Interviewer: The target is the DUF6916 domain-containing protein from an unclassified Sphingomonas, and the binder is a nanobody.
Target sequence: MTVKFELTTFAPHVGTVFEATAHGYDEVLTLVEARPSRRAIEGADGQPFSLLLQGRRTDLYFNSGLVTLHHAVLGTMELAISPLGPRPDGTFEYQIVFN
Starting binder sequence: QVQLQESGGGLVAAGGSLRLSCAASGNISGIQFMGWYRQAPGKERELVASINSAGYGDYADSVKGRFTISRDNAKNTVYLAMASLKPEDTAVYYCAALIADRSLIVIRVTEDTYYWGQGTQVTVSS

Modelled complex:
Amino acid sequence: MTVKFELTTFAPHVGTVFEATAHGYDEVLTLVEARPSRRAIEGADGQPFSLLLQGRRTDLYFNSGLVTLHHAVLGTMELAISPLGPRPDGTFEYQIVFN
Amino acid sequence: QVQLQESGGGLVAAGGSLRLSCAASGNISGIQFMGWYRQAPGKERELVASINSAGYGDYADSVKGRFTISRDNAKNTVYLAMASLKPEDTAVYYCAALIADRSLIVIRVTEDTYYWGQGTQVTVSS
């Protein structure tokens, strides 16, 4: 079964948390924004979009790569995540891009 | 060791513009993020703007819409274009680089993760 992620999959869940795990480390990521991307792919069925997530830890961050995400409603998924950099409070922001 | 050199500070009237530059040199292969912090007298150092290699910028609420961060990867230089400057923007502005081993899945943040420039003064007169 092929799962297709769309902007409407995530938009209702802005403000909720995903539990992220990789290599025995964990983080709690709050979904803070889901928005259409400015880039369009000609011939694609779906609108490209991105997710902005904010972590809670200040002592580490996940580097670019695949992480396992658990969400109370959406279940478990593996998605490529990218760190965007530190926020003023020392936590890190992340992006997930869907093309 | 990484060296960061800021330039472009100075005195400017309210409503004016400045462009700060930060050139990175030395062992720069580990730089993952670069950004600008500022410290006003009697206040803690605060993040103003950060940028990653993909060009995504993030800003403090107090400067959104007025400041723009950009990066020239060929020169290992980060810029902060500051417009519509206000007296409350007066501070020493510091360039910072977050150093990390990009091969790791998880990056621990310690005292050695950040490197700082010496700072450049920005003064906005009313």
None of what follows was measured in a lab: the structures are computed, and each effect is called from a structure prediction model's interface score. The first candidate makes three swaps in the binder: S50D in CDR2, and L98P and I107L in CDR3. What happens?

Designer: It is far inferior by the score, so the starting design stays as the reference. There, L98 packs against the target's Y61, P86 and F92, while I107 packs on Y61 and N63 and pairs with Y61 backbone to backbone. S50 only grazes P86. The candidate has no reliably placed interface, so its new contacts can't be read. Proline restricts the backbone and is smaller than leucine, which may hurt at 98, but the three swaps can't be separated.

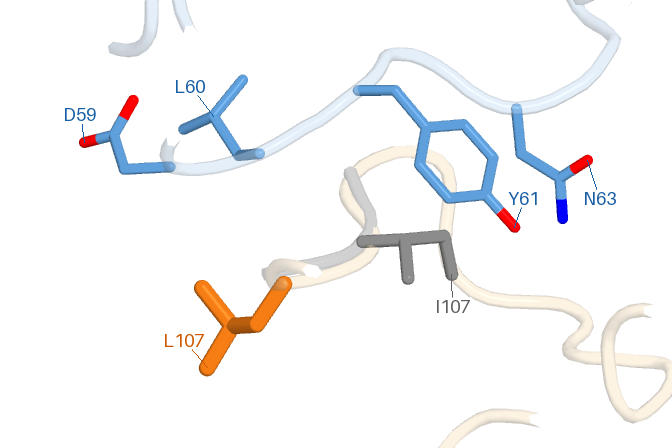
Close-up of I107L, old side chain gray and new one orange, with the target's D59, L60, Y61 and N63 in blue. The close-ups each come from a single predicted structure, whose polar contacts are dashed; the discussion ignores those that don't recur across predictions.

Interviewer: The next candidate carries N52R in CDR2 with L104Q and Y114S in CDR3. How does it compare?

Designer: Predicted binding is weaker, and the reference is unchanged. N52 lightly touches the target's P83 and L84; R52 keeps only a slight contact with L84. Position 104 bonds to N63 through its backbone, and Q104 still does. S114 loses the light touch Y114 had on P86 and F92. Elsewhere, the binder's L98 stops packing on Y61, while D58 starts packing on R87. One inference is that a charged arginine suits the nonpolar P83 and L84 poorly.

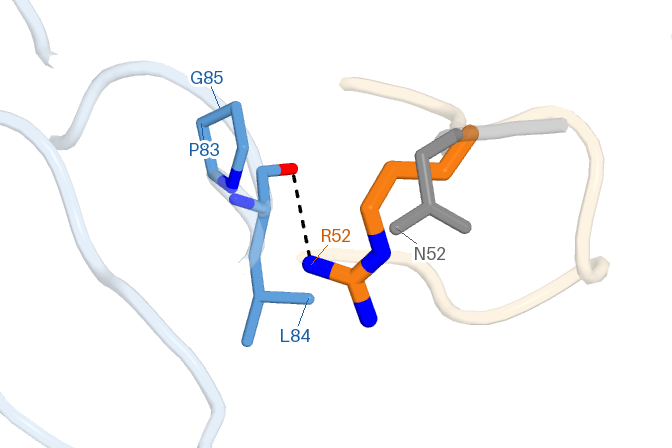
Close-up of N52R beside the target's P83, L84 and G85.

Interviewer: Now three polar swaps in CDR3: L98N, R102N and Y114Q. What do they do together?

Designer: They are predicted to be severely damaging, and the reference holds. In it, L98 packs on the target's Y61, P86 and F92, R102 makes a backbone hydrogen bond to N63, and Y114 sits lightly against P86 and F92. With the swaps, the model finds no dependable pose to compare. Asparagine's polar side chain is probably a poor match for the largely greasy patch that L98 covers, though the other two swaps may share the blame.

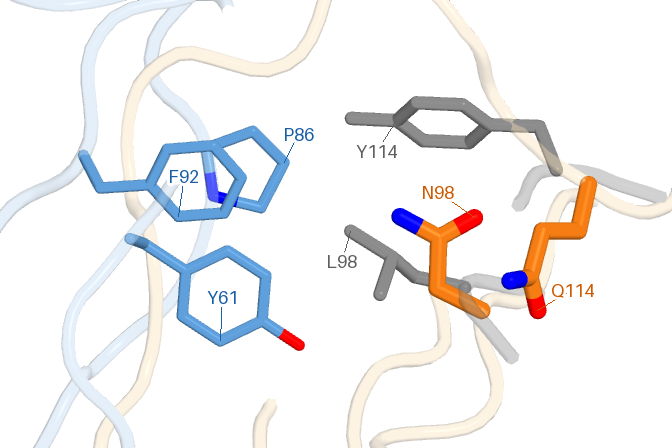
Close-up of L98N and Y114Q, with the variant laid onto the earlier design's pose, near the target's Y61, P86 and F92.

Interviewer: Here is a single swap, I105Y in CDR3. Does an aromatic residue change anything there?

Designer: Yes, it is superior by the score, and this candidate becomes the reference. The listed contacts don't explain the gain: I105 and Y105 both pack on the target's H23, and both pair with N63 backbone to backbone. Perhaps a side chain with a polar group suits the histidine better than a purely greasy one.

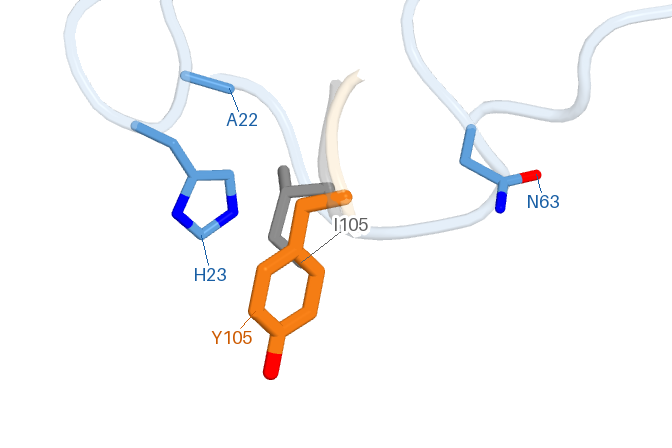
Close-up of I105Y with the target's A22, H23 and N63.

Interviewer: Another single swap, also in CDR3: R108Q. What does the charge contribute?

Designer: Predicted affinity falls, so the Y105 design remains the reference. R108 hydrogen-bonds to the target's Y25 and packs on it. Q108 makes only light contact with Y25, D59 and L60, and the binder's R102 loses its backbone bond to N63. Arginine is longer than glutamine and positively charged, which may let it engage the tyrosine more fully. Since nothing else is swapped, the loss belongs to this position.

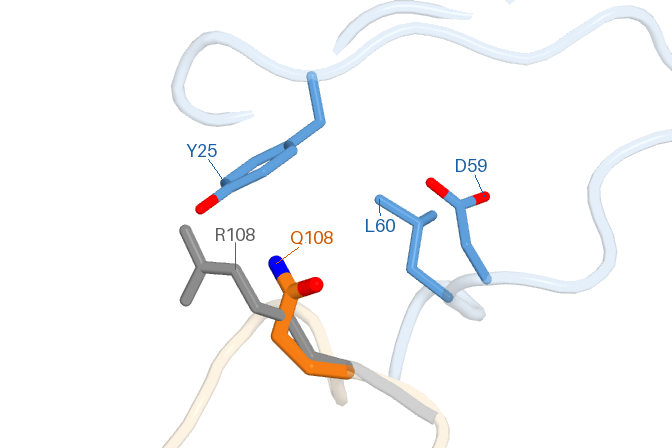
Close-up of R108Q with the target's Y25, D59 and L60.

Interviewer: Next door is I107T, on its own. Threonine is smaller and more polar. How does it fare?

Designer: It is predicted to destabilize the complex, and the reference stays. T107 keeps the backbone pairing with the target's Y61 and still packs on that ring. It trades isoleucine's packing on N63 for a hydrogen bond to the same residue. Around it, the binder's D101 gains a backbone bond to N63 and V106 packs on Y61, but Q32 and R102 each lose a bond to N63. The new bonds don't make up the difference, perhaps because threonine offers less greasy surface.

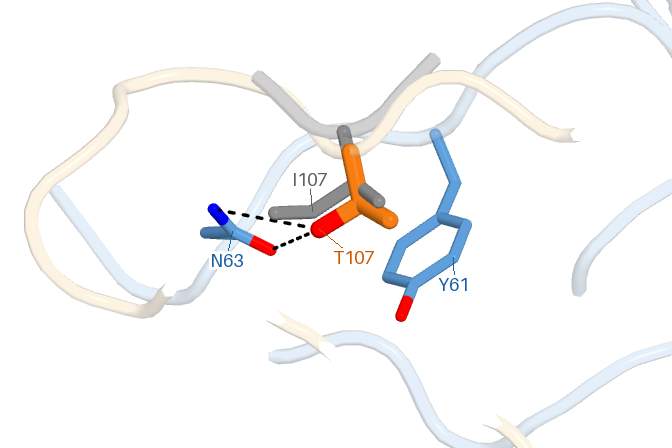
Close-up of I107T with the target's Y61 and N63.

Interviewer: This candidate combines F33W in CDR1, D58K in CDR2 and V109W in CDR3. What is the verdict?

Designer: Predicted binding is far weaker, with no trustworthy pose, and the reference is kept. F33 packs broadly on the target's Y61, P83, L84, G85 and P86. D58 sits close to E93, a residue of like charge. V109 pairs with D59 through the backbone and packs on D59, L60, Y61 and F92. Tryptophan may simply be too bulky for a position held so closely at 109, but the bundle doesn't show which swap does the harm.

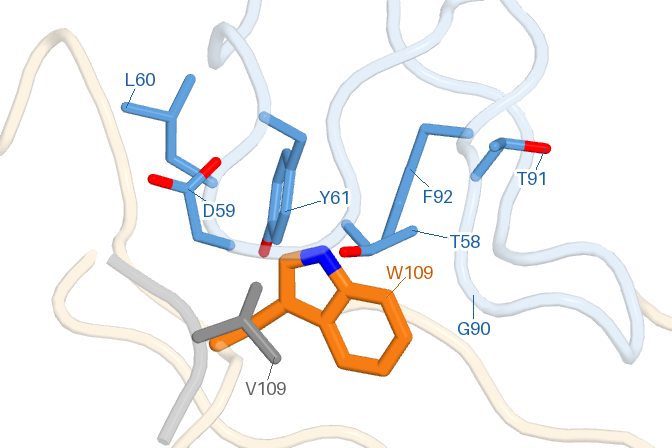
Close-up of V109W among the target's T58, D59, L60, Y61, G90, T91 and F92.

Interviewer: Then F33L in CDR1 with V106R and I107L in CDR3. What comes of it?

Designer: It is far inferior by the score, again without a reliable pose, so nothing is carried forward. F33 and I107 hold the contacts already described, and V106 packs on the target's Y25, L60 and F62. Putting a charged arginine against that greasy cluster is a likely problem, though the swaps at 33 and 107 could contribute too.

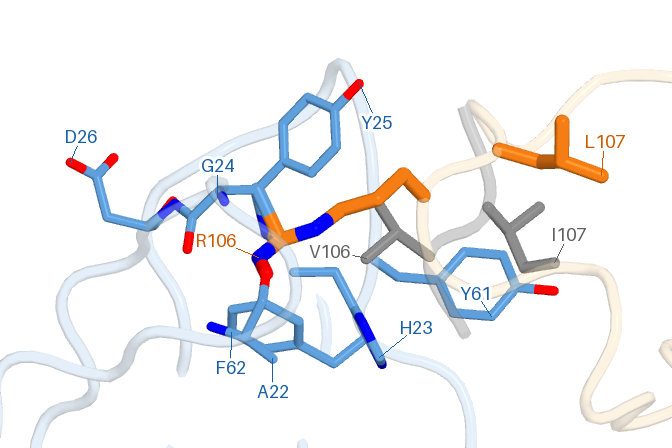
Close-up of V106R and I107L with the target's A22, H23, G24, Y25, D26, Y61 and F62.

Interviewer: How about Q32V in CDR1 together with A100F and R102H in CDR3?

Designer: This one is predicted to be damaging, and the reference stands. Q32 hydrogen-bonds to the target's Y61 and N63 and packs on Y61, whereas V32 merely brushes P83 and L84. F100 does gain packing on N63 and S64, where A100 had only grazed Y61. H102 has no lasting contact, so the backbone bond to N63 goes. The binder's F33 also leaves Y61 and P83, even as Y56 bonds to and packs on R35 and D58 forms a salt bridge with R87. Valine is shorter than glutamine, which may be why it no longer reaches Y61.

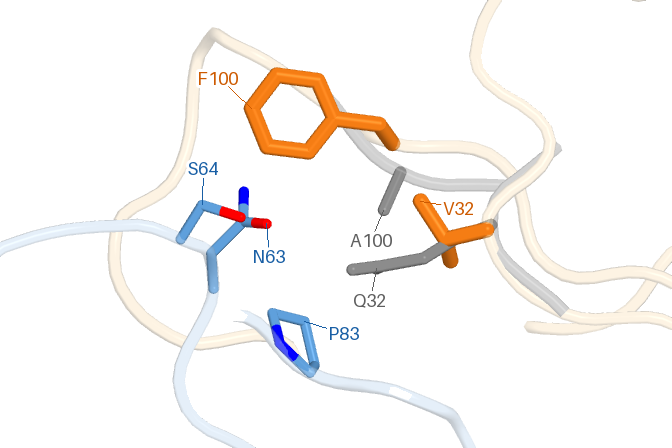
Close-up of Q32V and A100F, with the old binder laid onto the new pose, near the target's N63, S64 and P83.

Interviewer: The following candidate has S50A and N52T in CDR2, plus R102H in CDR3. Does it change the picture?

Designer: It does, for the worse: predicted affinity falls and the reference is retained. A50 gives up the slight contacts S50 had with the target's L84 and P86. T52 packs on L84, which N52 only touched, and H102 keeps the backbone bond to N63. These contacts don't really explain the drop, and the swaps can't be told apart.

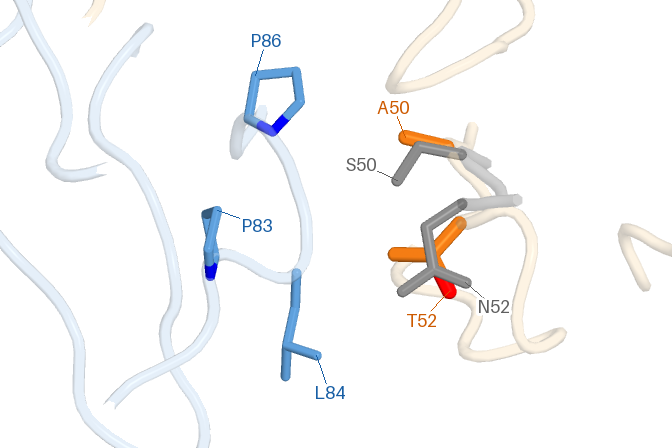
Close-up of N52T and S50A with the target's P83, L84 and P86.

Interviewer: Two prolines come next, L98P and D101P, along with Y114F, all in CDR3. What do the predictions say?

Designer: They say the complex is strongly destabilized, so the reference doesn't move. L98 packs on the target's Y61 and F92; P98 only skims Y61. P101 has the same faint contact with N63 as D101, and F114 loses the light touch on P86 and F92. The binder's Q32 lets go of Y61 and R102 loses its backbone bond to N63, while N52 gains packing on L84. Two prolines may stiffen a loop that relies on its backbone for bonding, though F114 is part of the bundle as well.

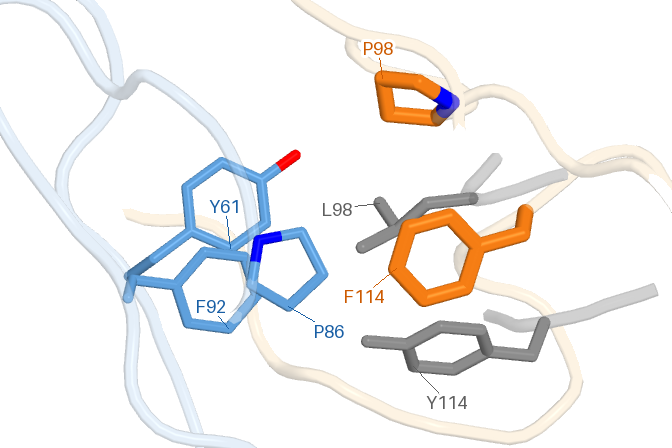
Close-up of L98P and Y114F with the target's Y61, P86 and F92.

Interviewer: Now Q32M in CDR1, with L104G and Y105D in CDR3. Where does that land?

Designer: It is predicted to be advantageous and becomes the new reference. M32 gives up glutamine's hydrogen bonds but packs on the target's Y61 and P83. G104 keeps the backbone bond to N63. D105 still packs on H23 and pairs with N63, and adds a hydrogen bond to H23. The binder's F33 loses its packing on Y61, P83 and L84, but N52 packs on L84, Y56 bonds to R35 and D58 forms a salt bridge with R87. An acidic side chain is a plausible partner for a histidine, but the gain belongs to the set.

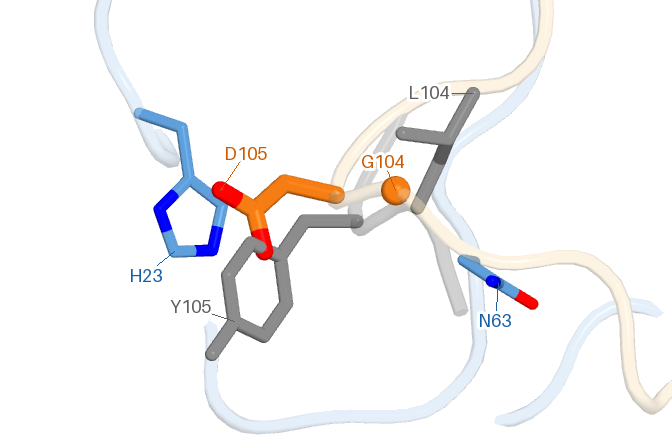
Close-up of Y105D and L104G with the target's H23 and N63.

Interviewer: From that reference, the next candidate makes S29F in CDR1, D58I in CDR2 and D105H in CDR3. What is the effect?

Designer: Predicted binding is stronger, and this candidate takes over as the reference. I58 gives up the salt bridge with the target's R87, but also the like charge near E93, and packs on L84, G85, R87 and E93. H105 loses the hydrogen bond to H23 while keeping the packing and the backbone pairing with N63. Position 29 has no steady contact before or after. The binder's F33 returns to Y61, P83 and L84, as M32 leaves Y61 and P83 and N52 leaves L84. A neutral, greasy residue at 58 may suit L84 while avoiding repulsion from E93, though no candidate tests it alone.

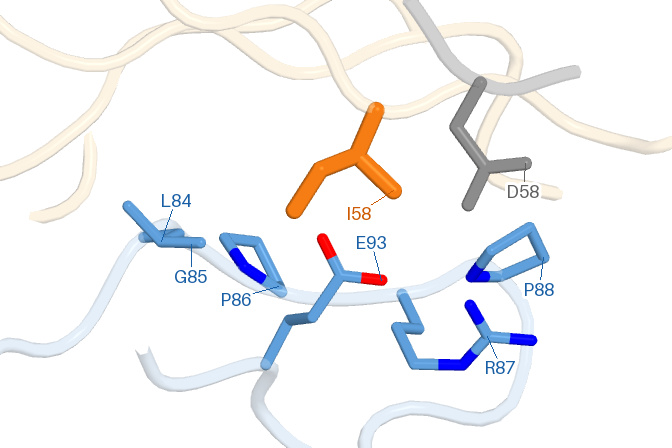
Close-up of D58I with the target's L84, G85, P86, R87, P88 and E93.

Interviewer: A single swap again, Y114V, near the end of CDR3. Does it matter?

Designer: Barely: it is predicted to be tolerated, scoring about the same, and the reference is kept. Y114 only brushes the target's P86, and V114 has no steady contact. Other binder contacts drop out too, namely L98 on Y61, R102's backbone bond to N63 and V109 on L60, so the contact list alone would not predict so flat a result.

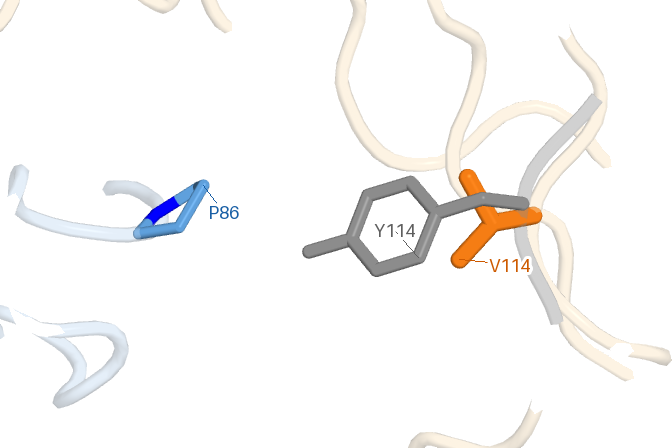
Close-up of Y114V beside the target's P86.

Interviewer: Next, S50N and Y56N in CDR2 with R108V in CDR3. How does the trio do?

Designer: It is inferior by the score, and the reference remains. S50 now hydrogen-bonds to the backbone of the target's P86 and packs on it; N50 keeps only the packing. Y56 packs on L84 and bonds to E93, and N56 loses that bond. V108 trades arginine's bond to Y25 and packing there for light contact with D59 and L60. Valine has no polar group to replace that bond, a likely part of the loss, but all three positions give something up.

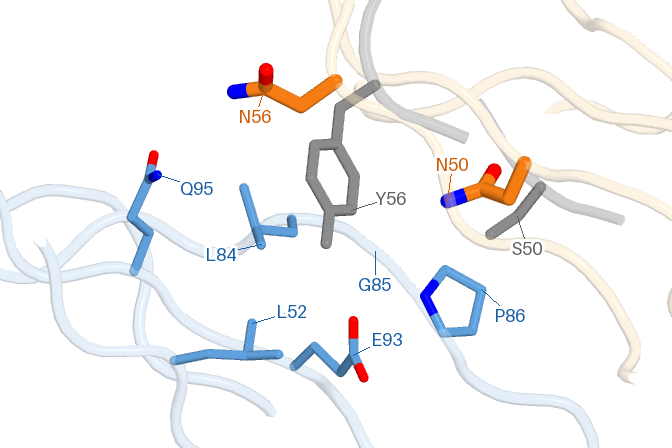
Close-up of S50N and Y56N with the target's L52, L84, G85, P86, E93 and Q95.

Interviewer: And L98W, I107Y and R108L, all in CDR3?

Designer: Predicted affinity falls, and the reference is unchanged. W98 moves off the target's Y61 to pack on P86, and stays on F92. Y107 keeps everything I107 did and adds a hydrogen bond to N63. L108 packs on L60 but loses the bond to Y25 and the packing there. The binder's M32 gains Y61, while R102 loses its backbone bond to N63. Leucine can't hydrogen-bond through its side chain, so the loss at Y25 is a reasonable suspect, though not an isolated one.

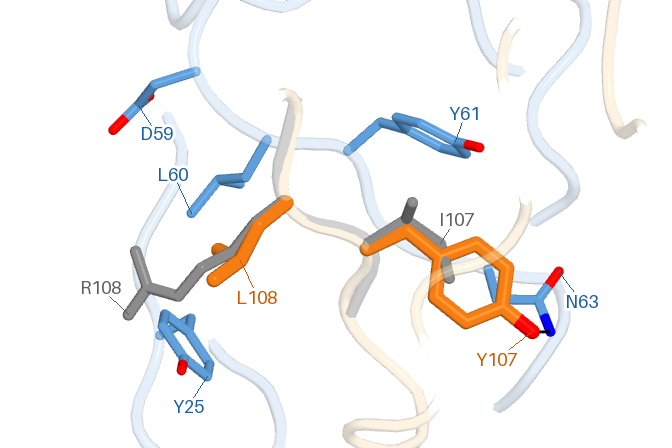
Close-up of I107Y and R108L with the target's Y25, D59, L60, Y61 and N63.

Interviewer: Which design stands at the end?

Designer: The one with F29, M32, I58, G104 and H105, which is far superior to the starting design by the score.
Final binder sequence: QVQLQESGGGLVAAGGSLRLSCAASGNIFGIMFMGWYRQAPGKERELVASINSAGYGIYADSVKGRFTISRDNAKNTVYLAMASLKPEDTAVYYCAALIADRSGHVIRVTEDTYYWGQGTQVTVSS

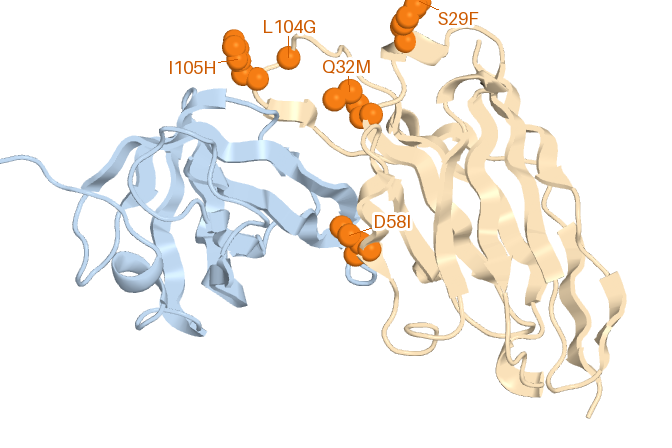
The whole final complex, target pale blue and binder pale orange, with the side chains that differ from the start shown as orange spheres.

Interviewer: So what does this target want from a binder?

Designer: The predictions favor a CDR3 that runs along the target's D59, Y61 and N63, bonding largely through its backbone, with side chains matched to their neighbors. The clearest need is arginine at 108 for Y25: glutamine alone is predicted to weaken binding, and valine and leucine appear only in weaker bundles. Isoleucine at 107 is also favored over threonine in a direct test.

Position 105, facing H23, does better with tyrosine than isoleucine; aspartate and histidine follow in improved bundles, so a polar or aromatic group seems welcome. Greasy residues look right at 98, 106 and 109, with leucine at 98 and valine at the other two. Proline, asparagine or tryptophan at 98, arginine at 106 and tryptophan at 109 all come in losing bundles, so the caution is real but shared.

From CDR1 and CDR2, keep phenylalanine at 33 over Y61, P83 and L84, and serine at 50 and tyrosine at 56 for P86, L84 and E93. Isoleucine at 58 and methionine at 32 arrive in improved sets, which supports them without proving either. Position 114 seems freer, since valine there changes little. What the predictions advise against is placing charge on greasy patches, putting prolines into CDR3, and trading away the contact with Y25.